Interviewer: The target is the flagellar secretion chaperone FliS from Gammaproteobacteria: MAVAPTNAALVMEENVNELTAHQVISLLLNGALERVSQAKACIRDGNEQDKVLLVQKILGIINGLRESLNMEAGGEIAVNLDSLYSYMTERLQTCQEKEEMLALTEVGKLIENVRQGWDGISVANAE

The starting minibinder is: SAEAFLKMAQRFQGELHEILAKTTDPDIIKLSNLLLALVQIVFKELEKAAKETDPQKRAKILQFVDAHLDVIKTEIGKIQAQ

Structure prediction before any mutation:
């Protein structure tokens, strides 16, 4: 599935290219990290309602990241990323309330690792 | 609701066009165009949700839409606060 230019053009009706598609993924990874940080603050503040909403936003972003994977062209890397995103989802959906801070911290570290690898590809290719 | 999400996406699209009409900052132009691309992804997912008959699959699509609209809203807010 190395049809990224065609898929990017279809998804990006305003004539965006593969670099812009890469930037959308980077934006989503950073957006998830911001919401992990906010959810952890809500736990500290006892703001259960906002914490629940933020976790749902994180799960929605992770779902979008999974849907963006090119399983055909990405091979083992795409399969490994899909498994990692599935783990993050399961970790957040199944943790007990007393373990939510630890689960968010773990998921946040995993997202940061993905973001660093993703942005490293952009630096090597764009520069 | 899907109708509420559609109206929100349309509002953000309008706000981004207004930002683009007034700014000369190249970083804001780049981000605004990136956010417009994300709005188009949201429109496509909403069309997909309208055709989806499986309630669990439809709920997942709407969770996707909600989360991505939240990202767009956050970034517009950051631009407008500058």
């Amino acid at each position: 599935m190395a049809v990224a230019p065609t898929n990017a053009a279809l998804v990006m009706e305003e004539n965006v290219n593969e670099l812009t598609a890469h930037q959308v993924i980077s934006l989503l990874l950073n957006g998830a990290l911001e919401r992990v940080s906010q959810a952890k603050a809500c736990i500290r503040d006892g703001n259960e309602q906002d914490k629940v909403l933020l976790v749902q936003k994180i799960l929605g972003i992770i779902n979008g990241l999974r849907e963006s994977l090119n399983m055909e062209a990405g091979g083992e890397i795409a399969v490994n990323l899909d498994s990692l995103y599935s783990y993050m989802t399961e970790r957040l959906q199944t943790c007990q309330e007393k373990e939510e801070m630890l689960a968010l911290t773990e998921v946040g570290k995993l997202i940061e690792n993905v973001r660093q690898g993703w942005d490293g590809i952009s630096v090597a290719n764009a520069e | 609701s899907a109708e509420a999400f559609l109206k929100m996406a349309q509002r953000f699209q309008g706000e981004l066009h207004e930002i683009l009409a007034k700014t000369t900052d190249p970083d804001i132009i780049k981000l605004s165009n990136l956010l417009l691309a994300l709005v188009q992804i949201v429109f496509k997912e909403l069309e997909k949700a309208a055709k989806e008959t499986d309630p669990q699959k439809r709920a997942k699509i709407l969770q996707f839409v909600d989360a991505h609209l939240d990202v767009i809203k956050t970034e517009i807010g950051k631009i407008q606060a500058q």

Designer: All structures and binding effects here come from computation, not measurement.

Interviewer: Is the binder replacement p.Asp70Ile bad news for predicted binding?

Designer: Yes, the prediction is very bad news. Asp70, on the binder's third helix, forms a salt bridge and a backbone hydrogen bond with target Arg35 and rests against target Lys57. With isoleucine, no reliable bound arrangement emerges. Losing a carboxylate beside two positive side chains is a likely cause. The starting design remains the current lead.

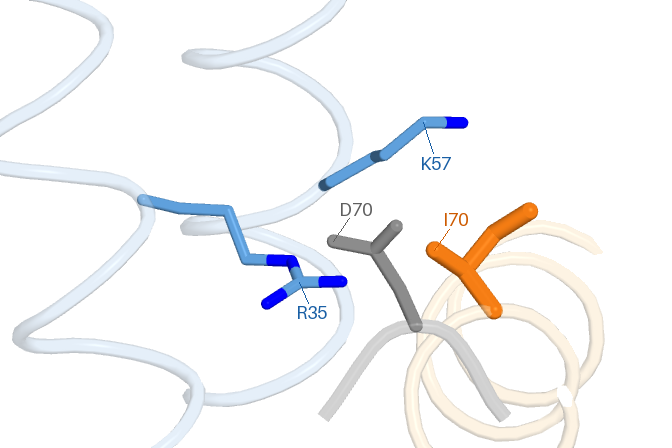
Binder p.Asp70Ile, with the old side chain gray, the new one orange, and target Arg35 and Lys57 blue. Here and below, any dashes link polar atoms that lie close in one sampled model; the text counts only contacts that most of the models share.

Interviewer: Is the p.Glu45Met design predicted to bind less well than the current lead?

Designer: Yes, much weaker binding is predicted. Glu45, on the binder's second helix, lies near the like charge of target Glu67, so removing it might seem helpful. But methionine finds no lasting contact, and binder Val71 loses its contact with target Leu27. These changes hardly explain so large a drop.

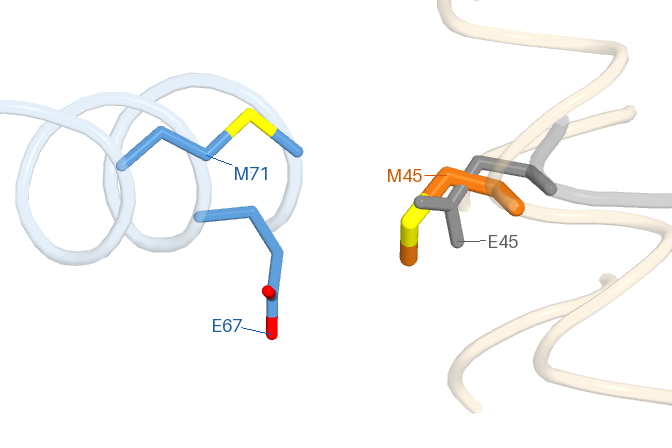
Binder p.Glu45Met with target Glu67 and Met71.

Interviewer: Is p.Lys44Gly tolerated without loss of computed affinity?

Designer: Yes, predicted affinity is about unchanged. Neither lysine nor glycine at this second-helix position holds a contact with the target, which probably explains the indifference. The current lead keeps Lys44.

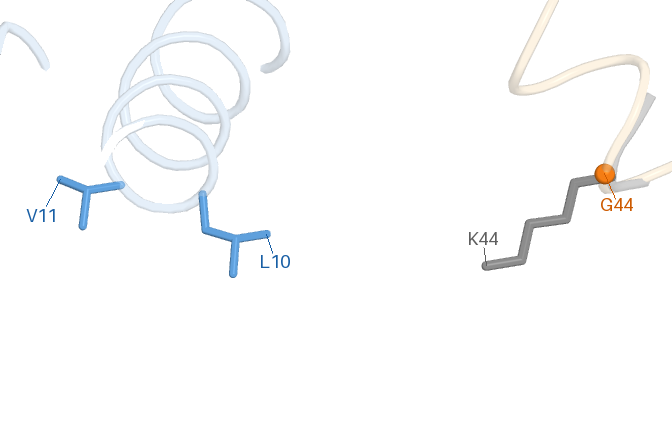
Binder p.Lys44Gly with target Leu10 and Val11.

Interviewer: Which direction does modelled affinity move with p.Asp66Asn?

Designer: Sharply downward, in the prediction. Asp66, on the binder's third helix, lies against target Lys57 and forms a salt bridge with it. Asparagine is similar in size but neutral, and only grazes that lysine. Binder Asp70 picks up a bridge to the same lysine, apparently without making up for the missing charge.

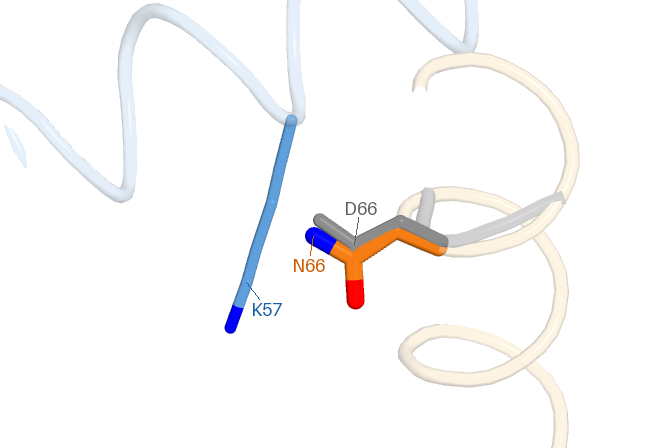
Binder p.Asp66Asn with target Lys57.

Interviewer: Is p.Phe64His/p.Asp70Asn predicted to bring about stronger binding?

Designer: No, modelled binding weakens. On the third helix, binder His64 keeps phenylalanine's contacts with target Gly64 and Glu67 and adds target Asn63. Binder Asn70 retains the backbone hydrogen bond to target Arg35, but an ordinary hydrogen bond replaces the salt bridge. Binder Gln63 also loses a hydrogen bond to target Gln56, and binder Glu75 leaves target Leu27. The lost charge is a plausible cause, though neither replacement is isolated.

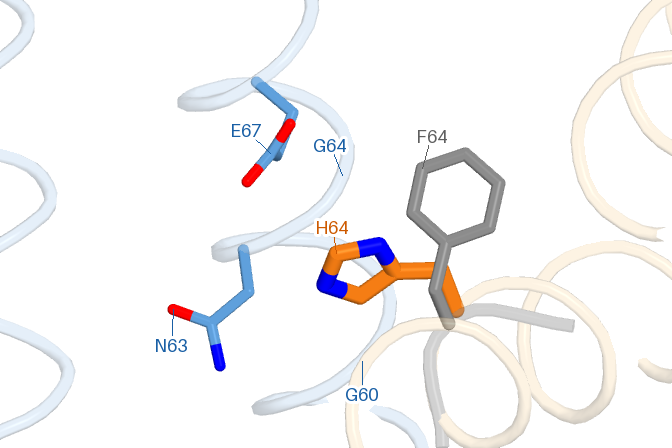
Binder p.Phe64His with target Gly60, Asn63, Gly64 and Glu67.

Interviewer: Is p.Leu34Ile bad news for modelled binding?

Designer: No, it's good news: predicted binding improves, and this design becomes the current lead. Leu34, on the binder's second helix, sits against target Gln23, Val24 and Leu27, while isoleucine touches just the first two. Both are hydrophobic and differ only in branching, and the contacts don't explain the gain.

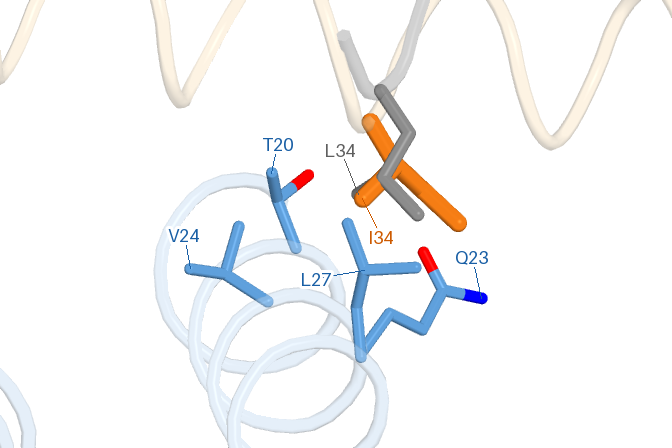
Binder p.Leu34Ile with target Thr20, Gln23, Val24 and Leu27.

Interviewer: Is weaker binding expected from p.Ile34Leu/p.Lys78Leu?

Designer: Yes, far weaker binding is expected. The binder's restored Leu34 keeps contact with target Gln23 and Val24 and adds target Thr20. On the third helix, binder Lys78 forms a salt bridge with target Glu34, whereas leucine there has no stable partner. I suspect the missing bridge, although the reversal at binder position 34 may contribute.

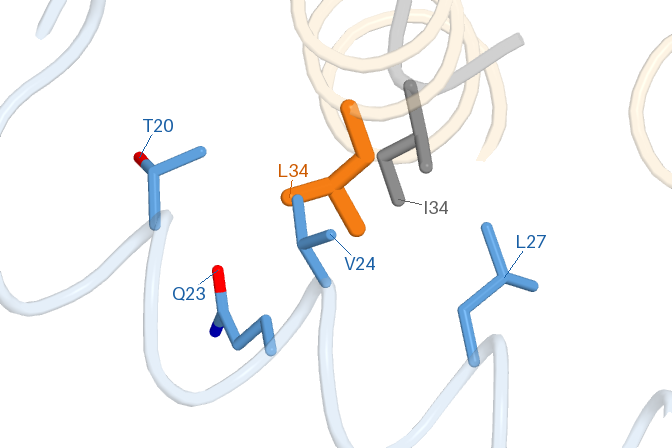
Binder p.Ile34Leu with target Thr20, Gln23, Val24 and Leu27.

Interviewer: Is p.Gln63Met/p.Lys78Arg tolerated without loss of predicted affinity?

Designer: Yes, and computed affinity even improves, so both replacements join the current lead. Gln63, on the binder's third helix, hydrogen-bonds to target Gln56 and touches target Gly60. Methionine instead leans on target Leu59, a natural hydrophobic partner. Binder Arg78 preserves the salt bridge with target Glu34. Either replacement, or both, could supply the gain.

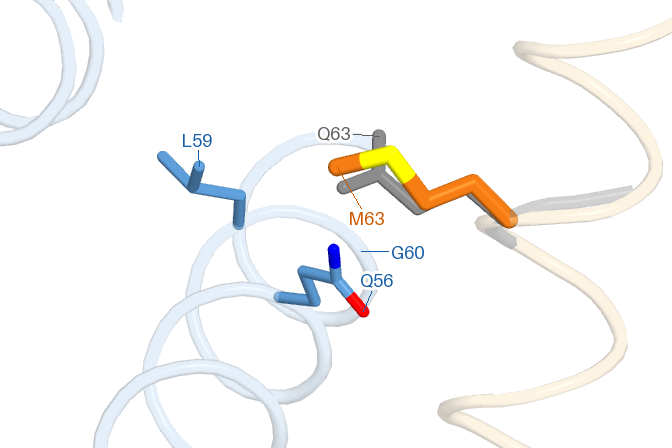
Binder p.Gln63Met with target Gln56, Leu59 and Gly60, the old binder overlaid on the new pose.

Interviewer: Which way does computed affinity go with p.Val71Phe?

Designer: Predicted affinity falls steeply. Val71, on the binder's third helix, nestles against target Leu27 and Ile61. With phenylalanine, the binder cannot be placed with confidence. The patch is hydrophobic, but presumably has too little room for an aromatic ring.

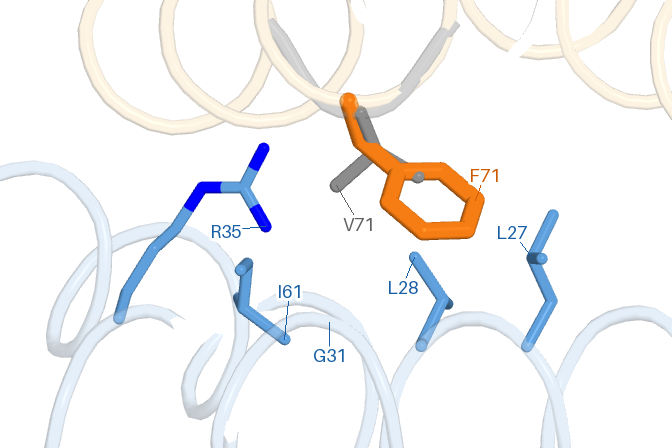
Binder p.Val71Phe overlaid on the earlier design's pose, with target Leu27, Leu28, Gly31, Arg35 and Ile61.

Interviewer: Is p.Glu75Asp/p.Arg78Leu expected to give stronger binding than the current lead?

Designer: No, binding is predicted to weaken greatly. Glu75, on the binder's third helix, lies against target Leu27 despite the nearby negative charge of target Glu34. The shorter aspartate scarcely reaches that leucine. Meanwhile, binder Leu78 gives up the bridge to target Glu34. Both designs carrying that leucine fare badly, which suggests the positive charge matters, though neither changes it alone.

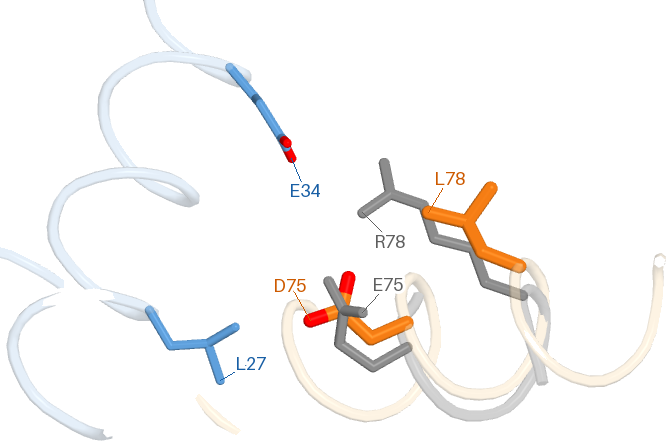
Binder p.Glu75Asp/p.Arg78Leu with target Leu27 and Glu34.

Interviewer: Is p.Asn33Ile/p.Leu36Phe bad news for the binder?

Designer: Yes, very bad news for predicted binding. Both positions are on the second helix. Binder Asn33 brushes target Glu13, and isoleucine loses even that. Binder Leu36 has no persistent target contact, while phenylalanine reaches target Val11. The contacts leave this large loss unexplained.

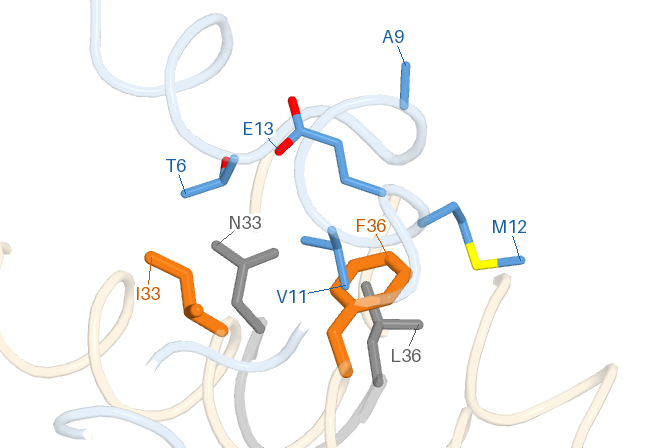
Binder p.Asn33Ile/p.Leu36Phe with target Thr6, Ala9, Val11, Met12 and Glu13.

Interviewer: Would the p.Ala67Ile design be expected to bind less well?

Designer: Yes, much weaker binding is expected. Ala67, on the binder's third helix, fits against target Lys57 and Gly60, and the isoleucine design yields no convincing complex. Alanine facing glycine lets two helices approach closely, so a bulky, branched side chain probably holds them apart.

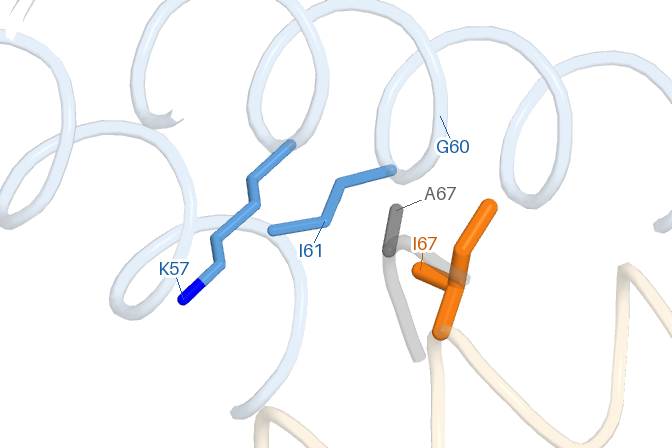
Binder p.Ala67Ile with target Lys57, Gly60 and Ile61.

Interviewer: Is p.Glu45Phe/p.Asp70Thr tolerated?

Designer: No, a great deal of predicted affinity is lost, and the binder's placement becomes uncertain. Phenylalanine removes the like charge near target Glu67, but threonine cannot reproduce aspartate's salt bridge with target Arg35. Each binder position has already proved sensitive on its own, so either replacement could be responsible.

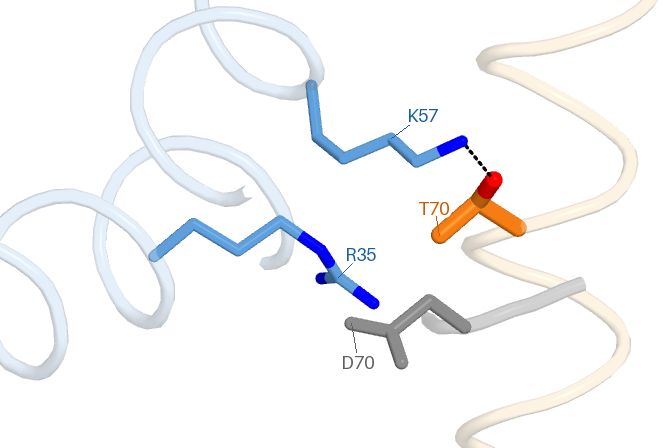
Binder p.Asp70Thr with target Arg35 and Lys57.

Interviewer: Which direction does modelled affinity move with p.Phe64Met?

Designer: Upward, by the prediction, making this the current lead. Methionine keeps the ring's contacts with target Gly64 and Glu67 and adds target Asn63, while binder Ala67 gains contact with target Ile61. A flexible, unbranched chain may let the helices settle together better. Histidine also reaches target Asn63, in a paired design that fares worse, so that contact alone guarantees nothing.

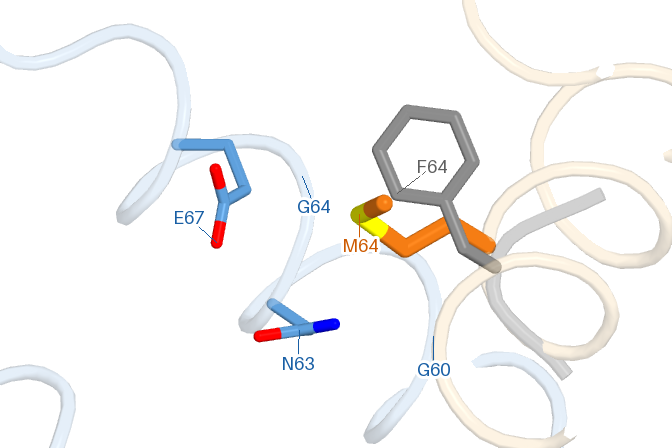
Binder p.Phe64Met with target Gly60, Asn63, Gly64 and Glu67.

Interviewer: Is p.Ile34Val/p.Met63Val predicted to bring about stronger binding?

Designer: No, modelled binding roughly matches the current lead, which stays. Binder Val34 covers the same target residues that isoleucine now touches: Gln23, Val24 and Leu27. Binder Met63 rests on target Gln56 and Leu59, whereas valine only skims target Gln56 and Gly60. Methionine's packing there seems dispensable, at least in this pairing.

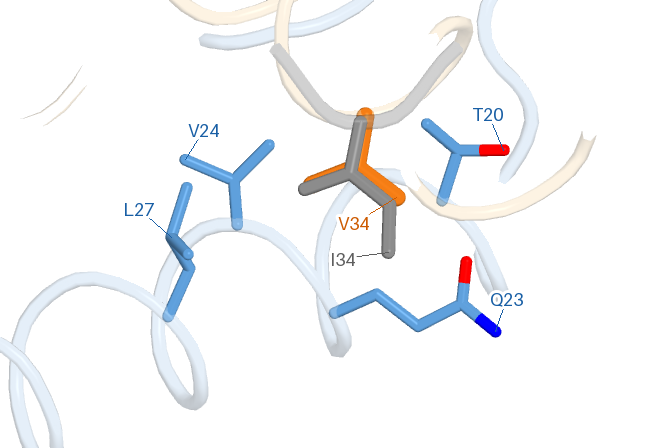
Binder p.Ile34Val with target Thr20, Gln23, Val24 and Leu27.

Interviewer: Is p.Ile34Leu on its own bad news?

Designer: No, neither good nor bad: predicted binding is about the same, and the current lead keeps isoleucine. Leucine holds on to target Gln23 but trades target Val24 and Leu27 for Thr20, and binder Glu75 also loses target Leu27. Isoleucine's earlier advantage does not reappear, so it may depend on the surrounding sequence.

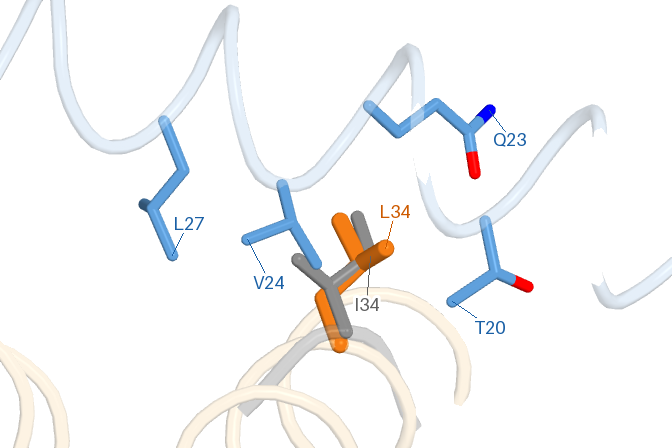
Binder p.Ile34Leu with target Thr20, Gln23, Val24 and Leu27.

Interviewer: Is the p.Ile34Leu/p.Ala67Gly design predicted to bind less well?

Designer: No, comparable binding is predicted, and neither replacement is carried forward. Binder Leu34 keeps target Gln23 and Val24 but loses target Leu27. Where binder Ala67 meets target Lys57, Gly60 and Ile61, glycine makes only faint contact with the lysine and isoleucine. This position appears to accept shrinking far more readily than added bulk.

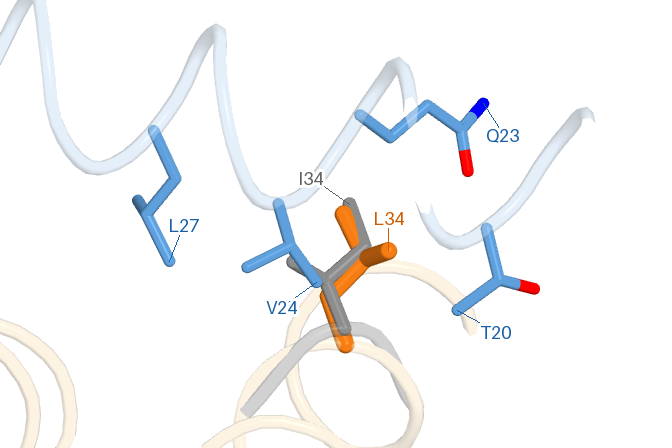
Binder p.Ile34Leu with target Thr20, Gln23, Val24 and Leu27.

Interviewer: Is p.Phe43Met/p.Asp70His tolerated without loss of predicted affinity?

Designer: No, computed affinity drops heavily, and there is no trustworthy bound structure. Phe43, on the binder's second helix, has no regular target contact, though changing it could affect the fold. Histidine puts a larger, mostly neutral ring where aspartate pairs with target Arg35. That is the likelier cause, since every design lacking binder Asp70 fares worse, but this pair cannot settle it.

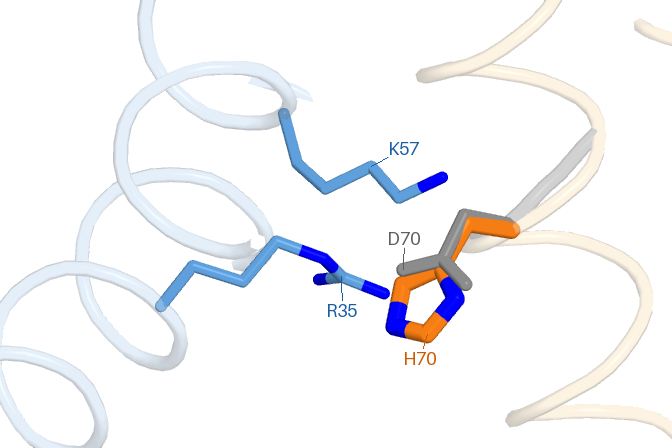
Binder p.Asp70His overlaid on the earlier design's pose, with target Arg35 and Lys57.

Interviewer: Where does computed affinity move with p.Met63Ser?

Designer: Essentially nowhere, in the prediction, so the current lead stands. The small, polar serine gives up methionine's contacts with target Gln56 and Leu59 and just grazes target Gly60. Together with the valine result, this suggests that little depends on a long side chain here.

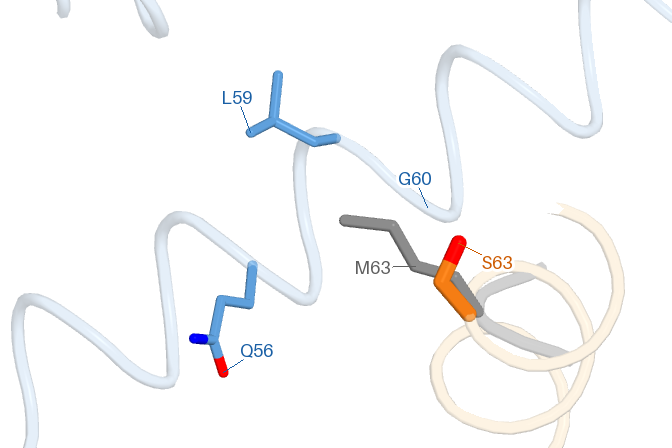
Binder p.Met63Ser with target Gln56, Leu59 and Gly60.

Interviewer: Which design ranks best overall?

Designer: The one carrying p.Leu34Ile/p.Gln63Met/p.Phe64Met/p.Lys78Arg. It is predicted to bind far better than the start, with a confidently modelled interface. Its sequence is: SAEAFLKMAQRFQGELHEILAKTTDPDIIKLSNILLALVQIVFKELEKAAKETDPQKRAKILMMVDAHLDVIKTEIGRIQAQ

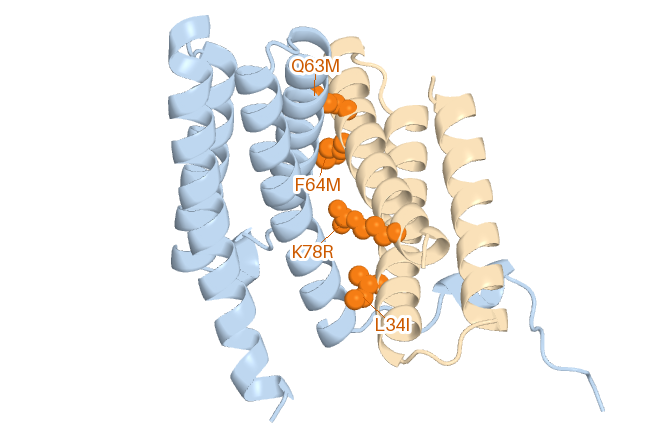
The whole final complex, with the target pale blue, the binder pale orange, and side chains that differ from the start as orange spheres.

Interviewer: What does this target want from a binder?

Designer: The predictions favor an interface carried mainly by the binder's third helix, with charges that complement the target's. That means aspartate at binder positions 66 and 70, facing target Lys57 and Arg35, and arginine or lysine at binder position 78, facing target Glu34. Binder Thr74 adds a hydrogen bond to target Arg35.

Among those charges, the predictions favor compact packing: a small residue such as alanine at binder position 67, and binder Val71 against target Leu27 and Ile61. At binder position 64, methionine is preferred to phenylalanine. Binder position 34 accepts isoleucine, valine or leucine near target Gln23, and binder position 63 is permissive. Binder Leu38 and His68 both touch target Leu28, but no design varies them.

The predictions argue against neutralizing the salt bridges or adding bulk at binder positions 67 and 71. They also favor keeping binder Glu45 and the Asn33 and Leu36 pair, even though their contacts offer no clear reason.